User: The target is a response regulator from an unclassified Methanoculleus, possibly just one domain of it.

Target sequence: MTEVPCQRIMVVDDDVFILEVMKELFEPEGIEVVAVESGDACIAELKKGFRGVVLMDIMMPRKDGWETIKEMLDLDLMEGNVVAMLTAKDVPDGELEYIKEHVIDYITKPFEADEIVTVVKGYLDYLA

Starting minibinder: PSREERRAALQRGLSIYFDFKERNPGNRSEGARRSEEELRRALLQALHSFLSFLQAEEERERRQ

Here is the predicted structure of the unmutated complex.
Amino acid sequence: MTEVPCQRIMVVDDDVFILEVMKELFEPEGIEVVAVESGDACIAELKKGFRGVVLMDIMMPRKDGWETIKEMLDLDLMEGNVVAMLTAKDVPDGELEYIKEHVIDYITKPFEADEIVTVVKGYLDYLA
Amino acid sequence: PSREERRAALQRGLSIYFDFKERNPGNRSEGARRSEEELRRALLQALHSFLSFLQAEEERERRQ
């Protein structure tokens, strides 16, 4: 059997248009994009066995990106994954400070299209 | 347009879109909804223009 391992990222963002943009940026580079609209959907994909780079939007209704990472930690779903946050300029401080050590990077919106692809390829290499 | 001009148009589209979304969370009014649709169209146009240009450049570079 001659299968080539697929490089995969998961993009977690409630803005479906941003999910579409990410697919357009990454899929031509040979990177499969698993696009989900919520933290709960992200957790579901991890439980199904997704492992790779997770690009996590912070501001999402009901369950934000930090709460999602906390749930990943509580459910022991971080192993084999790296998480980078997609963030506006203001990163919240507070009781979730402890979770920040489990995030590899913060990518500021608006991101540069060339740069985000390059950075994510670096994270994929890190996991390999 | 040059590669740099296409990249700049894409980056401006991304900037405008994210600034709009930051100022208009939830996007409740009809005017805000129409504005968002216009920004999405402009961004997709710039994105496709940039990506199509890169694809054509890669095709040329593969030839002798």
């Amino acid at each position: 059997m001659t299968e080539v391992p697929c490089q995969r990222i998961m993009v977690v963002d409630d803005d479906v248009f941003i999910l579409e943009v990410m697919k357009e940026l990454f899929e031509p580079e040979g990177i499969e994009v698993v696009a989900v609209e919520s933290g709960d959907a992200c957790i579901a994909e991890l439980k199904k066995g997704f492992r790779g780079v997770v690009l996590m939007d912070i501001m999402m209704p009901r369950k934000d990106g930090w709460e999602t990472i906390k749930e990943m930690l509580d459910l022991d779903l971080m192993e084999g994954n790296v998480v980078a946050m997609l963030t506006a300029k203001d990163v919240p401080d507070g009781e979730l400070e402890y979770i920040k050590e489990h995030v590899i990077d913060y990518i500021t919106k608006p991101f540069e299209a060339d740069e985000i692809v390059t950075v994510v390829k670096g994270y994929l290499d890190y996991l390999a | 347009p040059s590669r740099e001009e296409r990249r700049a148009a894409l980056q401006r589209g991304l900037s405008i879109y994210f600034d709009f979304k930051e100022r208009n969370p939830g996007n409740r009014s009809e005017g805000a909804r129409r504005s968002e649709e216009e920004l999405r169209r402009a961004l997709l146009q710039a994105l496709h223009s940039f990506l199509s240009f890169l694809q054509a450049e890669e095709e040329r570079e593969r030839r002798q």

Nothing here is measured; all structures and outcomes are computed predictions.

The first design has asparagine in place of Arg40 and methionine in place of Leu43. Both old residues, in the binder's second helix, rest against target Phe17. Might it bind more poorly?

Reply: Yes, poorer binding is expected. Neither new residue keeps a steady contact, and the binder shifts, forming salt bridges from its Arg6 and Arg7 to target Glu24 and Glu29. Losing the packing around Phe17 may unseat it. The starting sequence remains the working design.

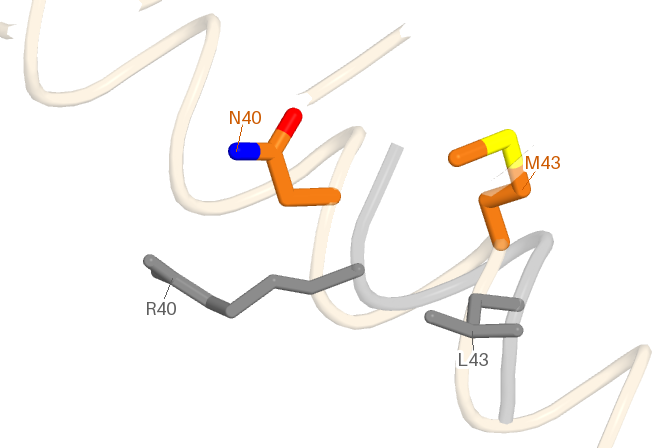
Asparagine and methionine in place of Arg40 and Leu43, with old side chains gray, new ones orange and target residues, in views that include them, blue. Only one of the repeated predictions is pictured each time, with dashes for its possible hydrogen bonds; the text goes by what most predictions agree on, which may be fewer bonds.

User: In the first helix, binder Tyr17 hydrogen-bonds to target Asp15 and touches Phe17 and Ile18, while binder Phe18 meets target Ile18, Lys109, Pro110 and Phe111. Which way does binding move with glutamate in place of Tyr17 and leucine in place of Phe18?

Reply: Sharply downward, by prediction. No reliable pose emerges. Glutamate would put a negative charge near target Asp15, a plausible cause, though this design cannot separate the two mutations.

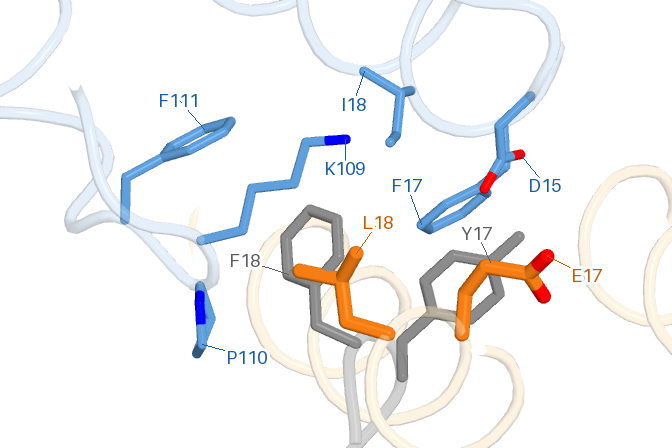
Glutamate and leucine in place of Tyr17 and Phe18, with target Asp15, Phe17, Ile18 and Phe111.

User: Would tyrosine in place of Pro25, with glutamine in place of Arg40, hurt binding? The proline, in the binder's loop, has no steady target contact; the arginine touches target Phe17.

Reply: No, the pair is predicted to help, and this becomes the working design. Gln40 still lies against target Phe17, and Tyr25 has no steady partner here, so the contacts don't explain the gain.

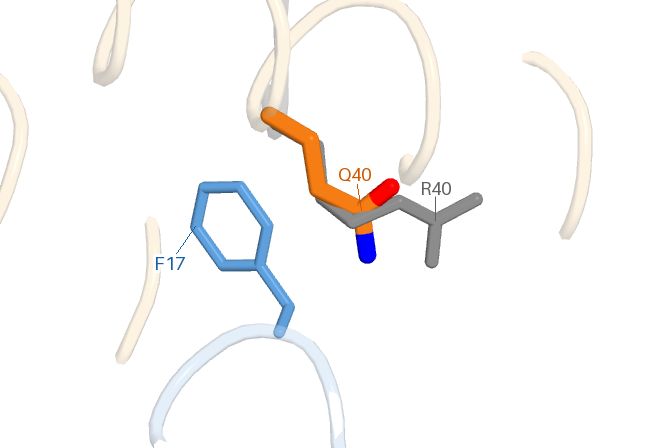
Glutamine in place of Arg40, beside target Phe17.

User: Would asparagine in place of Gln11 and methionine in place of Glu22, both in the first helix, strengthen the grip? Gln11 touches target Glu112 and hydrogen-bonds to the backbone of Phe111 and Ala113. Glu22 sits near target Asp90.

Reply: Yes, predicted binding strengthens, and both mutations join the working design. Asn11 keeps the Glu112 contact and the Ala113 bond, Met22 meets target Ala88, and binder Leu14 moves from target Phe111 to Ala113. Trading repulsion between two acids for nonpolar packing may help, but either mutation could be responsible.

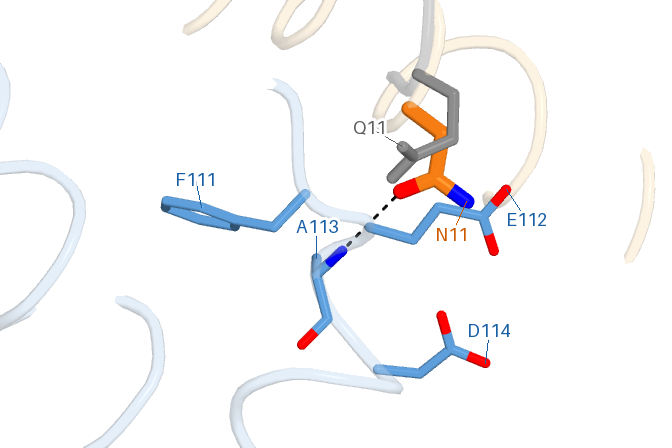
Asparagine in place of Gln11, with target Phe111 through Asp114.

User: Can I order glutamine in place of Phe18 without worrying about losing binding? That ring covers target Ile18 and Lys109 through Phe111.

Reply: No, binding is expected to drop steeply. The binder can't be placed with confidence. A polar amide probably suits this largely nonpolar patch badly, since burying it sacrifices hydrogen bonds to water.

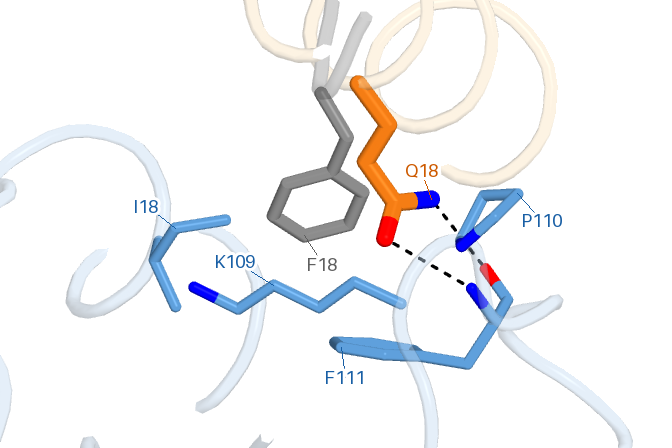
Glutamine in place of Phe18, with target Ile18, Lys109, Pro110 and Phe111.

User: Might lysine in place of Asn11, with tryptophan in place of Phe18, bind more poorly? Asn11 contacts target Glu112 and the Ala113 backbone, and Phe18 covers the patch just described.

Reply: Yes, poorer binding is predicted. Lys11 touches target Pro110 and forms a salt bridge with Glu112 but lacks the backbone hydrogen bond, while Trp18 keeps phenylalanine's partners. The lost bond or the bulkier ring may outweigh the new charge pair.

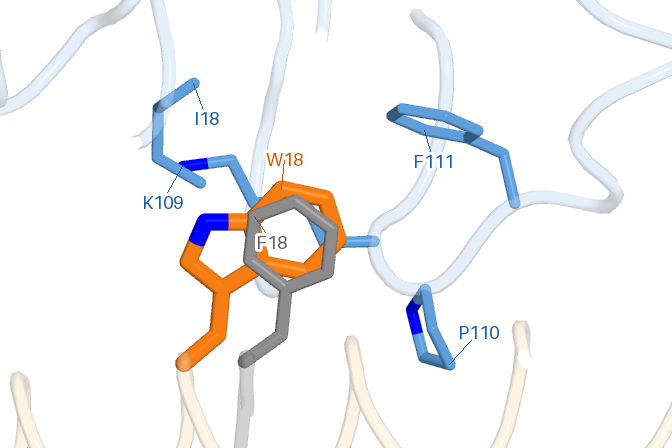
Tryptophan in place of Phe18, with target Ile18 and Lys109 through Phe111.

User: For glutamate alone in place of Asn11, the residue bonded to target Ala113, what is the direction of any change?

Reply: Downward: modelled binding deteriorates greatly. Glu11 still touches target Glu112, but the backbone bond is gone. Glutamate's side chain cannot donate a hydrogen bond as an amide can, and its charge is probably unwelcome near target Glu112 and Asp114.

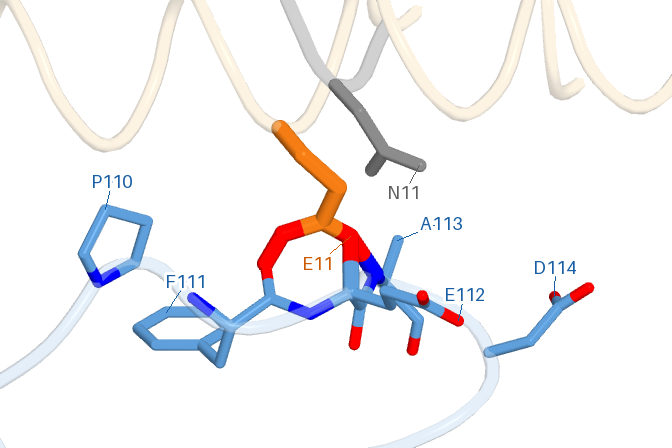
Glutamate in place of Asn11, with target Pro110 through Asp114.

User: Would tryptophan in place of Leu10 and tyrosine in place of His48 hurt? Leu10, in the first helix, rests on target Ala113; His48, in the second, only grazes target Glu24.

Reply: Yes, they're predicted to hurt badly. Trp10 reaches target Val21 as well as Ala113, and Tyr48 lies against Glu24, but binder Leu14 loses Ala113 and binder Leu51 loses Glu24. The larger rings may gain their contacts by displacing their neighbours.

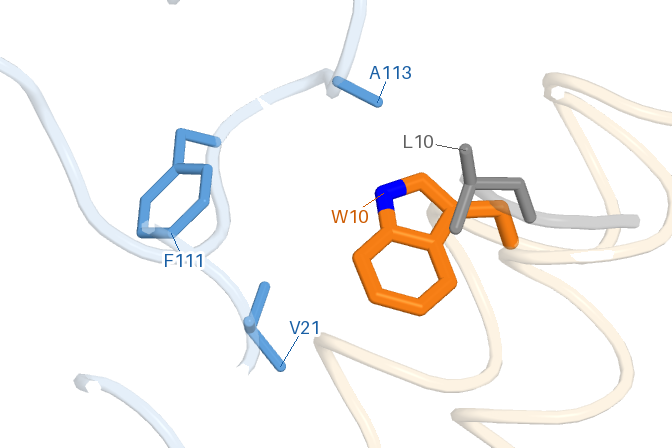
Tryptophan in place of Leu10, with target Val21, Phe111 and Ala113.

User: Would isoleucine in place of Phe18 and arginine in place of Leu47 tighten the grip? Phe18 covers the patch around target Pro110, and Leu47, in the second helix, touches target Glu24 and Leu25.

Reply: No, the computed grip is far weaker. The binder repositions, its new isoleucine hardly reaching target Ile18, while Arg47 pairs with target Asp15 and touches Phe17. Binder Leu10 and Asn11 lose packing too. New salt bridges apparently can't make up for the lost nonpolar fit.

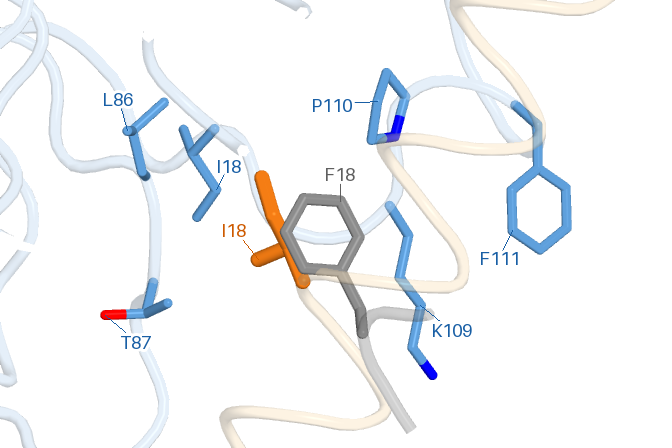
Isoleucine in place of Phe18, with target Ile18, Leu86, Thr87 and Lys109 through Phe111.

User: Can I safely order asparagine in place of Leu43 with phenylalanine in place of Leu47? The first leucine meets target Phe17, the second Glu24 and Leu25.

Reply: No, a large loss of binding is predicted, with no dependable pose to inspect. Asparagine may be too polar for target Phe17, or phenylalanine too bulky for its spot.

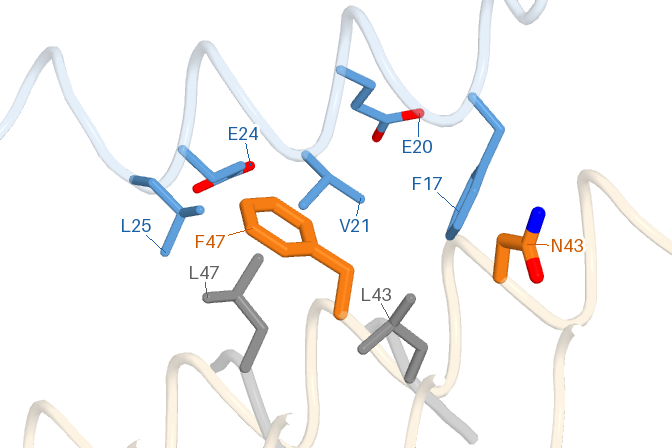
Asparagine and phenylalanine in place of Leu43 and Leu47, with target Phe17, Val21, Glu24 and Leu25.

User: In the working design, Tyr25 now leans on target Met59, and Leu51, in the second helix, on target Glu24. Might leucine in place of Tyr25 and glutamate in place of Leu51 bind more poorly?

Reply: Yes, much poorer binding is expected. The binder's placement becomes uncertain. Glu51 could repel target Glu24, and losing the loop's aromatic ring may also cost something.

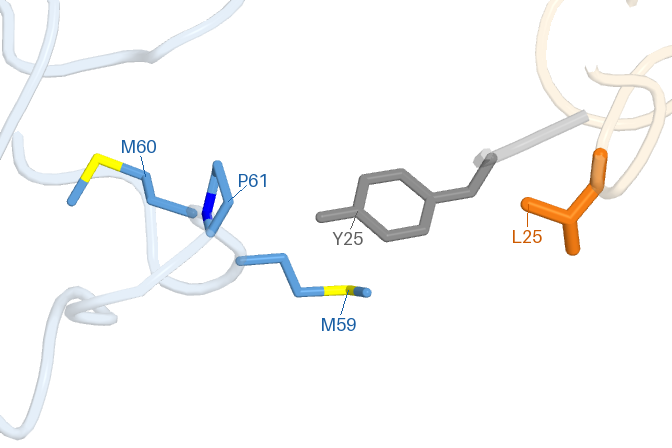
Leucine in place of Tyr25, with target Met59, Met60 and Pro61.

User: Which way does binding go with tryptophan in place of Gln40, which lies against target Phe17?

Reply: Far downward in the prediction, and no convincing complex forms. Pairing aromatic rings sounds attractive, but the rigid indole may not fit where flexible glutamine or arginine can.

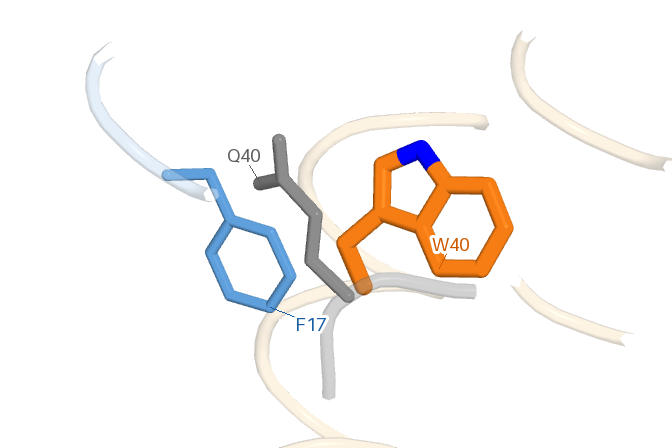
Tryptophan in place of Gln40, beside target Phe17.

User: Would aspartate in place of Ser15 and glycine in place of Phe18 hurt? Both first-helix residues touch target Pro110, and Phe18 also reaches Ile18, Lys109 and Phe111.

Reply: Yes, predicted binding suffers heavily. Asp15 keeps the Pro110 contact, but Gly18 merely brushes that proline and loses the other partners. Removing the side chain probably leaves the patch unfilled, and glycine can also loosen a helix. Aspartate's share is unclear.

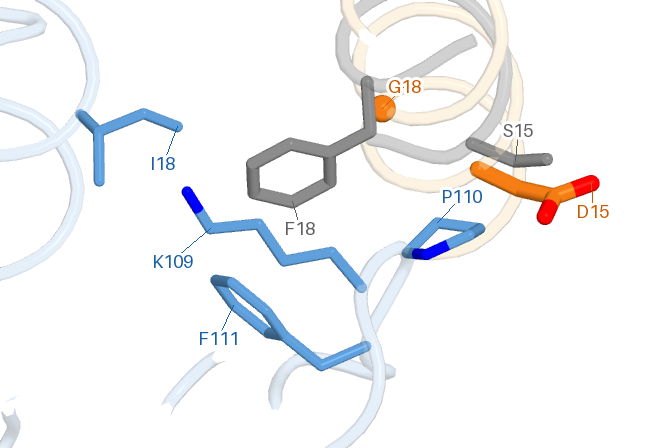
Aspartate and glycine in place of Ser15 and Phe18, with target Ile18 and Lys109 through Phe111.

User: Would methionine in place of Leu14 and tryptophan in place of Ser15 strengthen binding? These first-helix neighbours contact target Ala113 and Pro110, respectively.

Reply: No, it is expected to weaken greatly. Without a trustworthy pose, crowding is only a guess, but tryptophan needs far more room than serine.

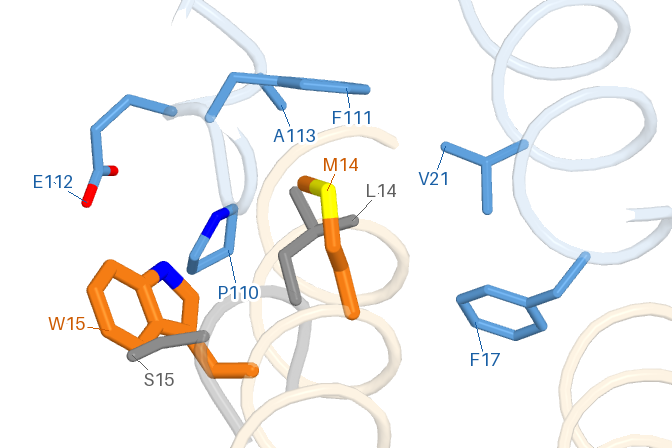
Methionine and tryptophan in place of Leu14 and Ser15, with target Phe17, Val21 and Pro110 through Ala113.

User: Can I order leucine alone in place of Phe18 without losing binding? The ring's partners are still target Ile18, Lys109, Pro110 and Phe111.

Reply: Yes, binding is predicted to improve, and this becomes the working design. Leu18 keeps those partners except Lys109. Binder Asn11 gains a hydrogen bond to the backbone of target Asp114, and binder Leu14 regains Phe111, though Ser15 comes off Pro110. A smaller hydrophobic residue may let the helix settle better. This suggests that the earlier loss with leucine here owed more to glutamate in place of Tyr17, although other positions differed then.

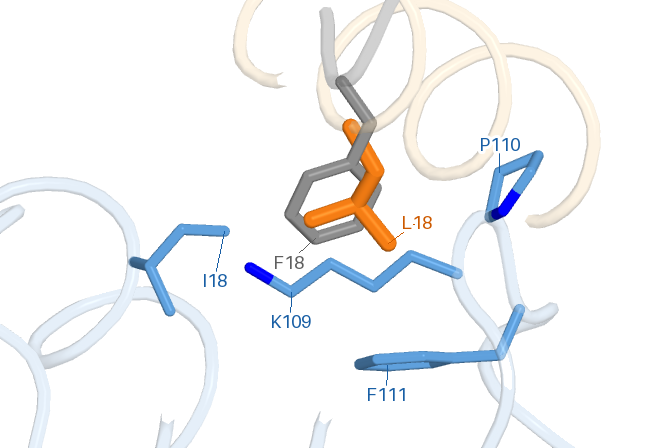
Leucine in place of Phe18, with target Ile18, Lys109, Pro110 and Phe111.

User: Might threonine in place of Tyr25 and isoleucine in place of Leu43 bind more poorly? The old residues touch target Met59 and Phe17, respectively.

Reply: Yes, far poorer binding is predicted. Ile43 still meets Phe17, but Thr25 has no steady contact, and binder Asn11 loses its hydrogen bonds to target Asp114. Threonine may be too short to reach Met59, or isoleucine's branching may disturb how the helices sit.

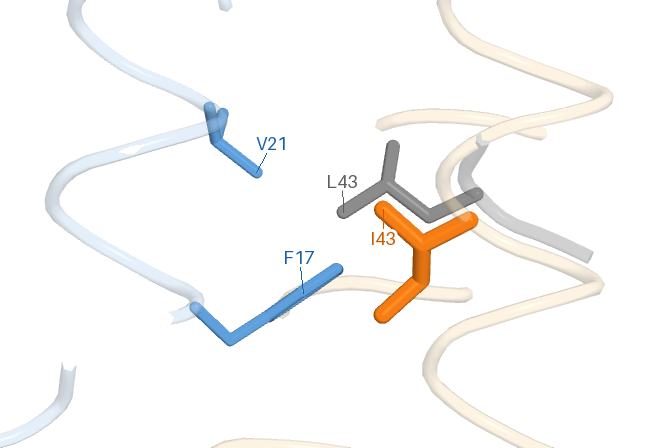
Isoleucine in place of Leu43, with target Phe17 and Val21.

User: Binder Leu47 now nestles against target Val21, Glu24 and Leu25. In which direction does tyrosine in place of Leu47 take binding?

Reply: Steeply downward, as modelled, with no reliable bound arrangement. The site may be too tight for an aromatic ring, which would also fit the design with phenylalanine here.

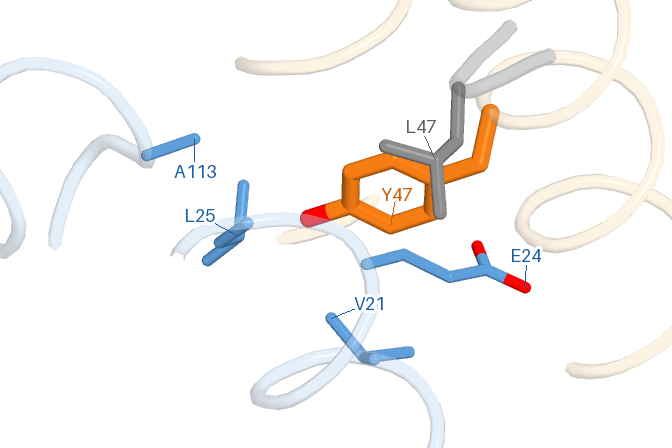
Tyrosine in place of Leu47, with target Val21, Glu24, Leu25 and Ala113.

User: Which design is best overall?

Reply: The one carrying Asn11, Leu18, Met22, Tyr25 and Gln40. It is predicted to bind far better than the start, with a confidently modelled interface.

Final sequence: PSREERRAALNRGLSIYLDFKMRNYGNRSEGARRSEEELQRALLQALHSFLSFLQAEEERERRQ

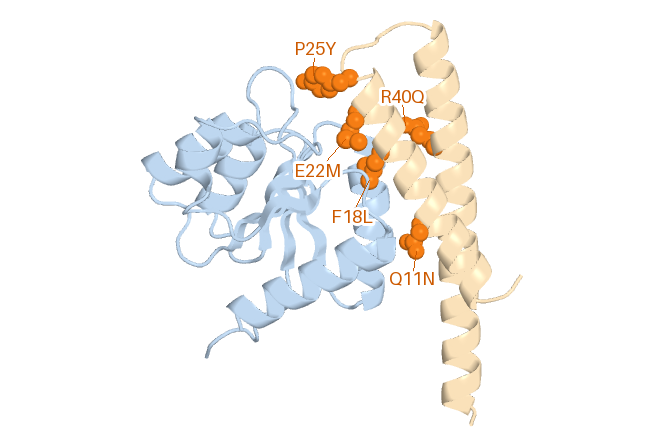
The whole final complex, with the target pale blue, the binder pale orange and side chains that differ from the start as orange spheres.

User: What does this target want from a binder?

Reply: The predictions favor a medium-sized hydrophobic residue, leucine, at binder position 18, against target Ile18, Pro110 and Phe111, and a neutral amide at 11, bonding to the target backbone around Ala113. They also prefer leucine to tyrosine at 47, against target Val21 and Leu25, and glutamine to tryptophan at 40, beside target Phe17. Single mutations support each of these.

Paired mutations give less certain support for binder Tyr17 bonding to target Asp15, Met22 on target Ala88, Tyr25 on target Met59, a small serine at 15, and leucines at 10, 14, 43 and 51.

The predictions argue against acidic side chains facing the target's acids, glutamine or glycine at 18, and large rings where leucine, serine or glutamine already fits. They favor preserving snug packing and backbone hydrogen bonds over adding salt bridges at their expense.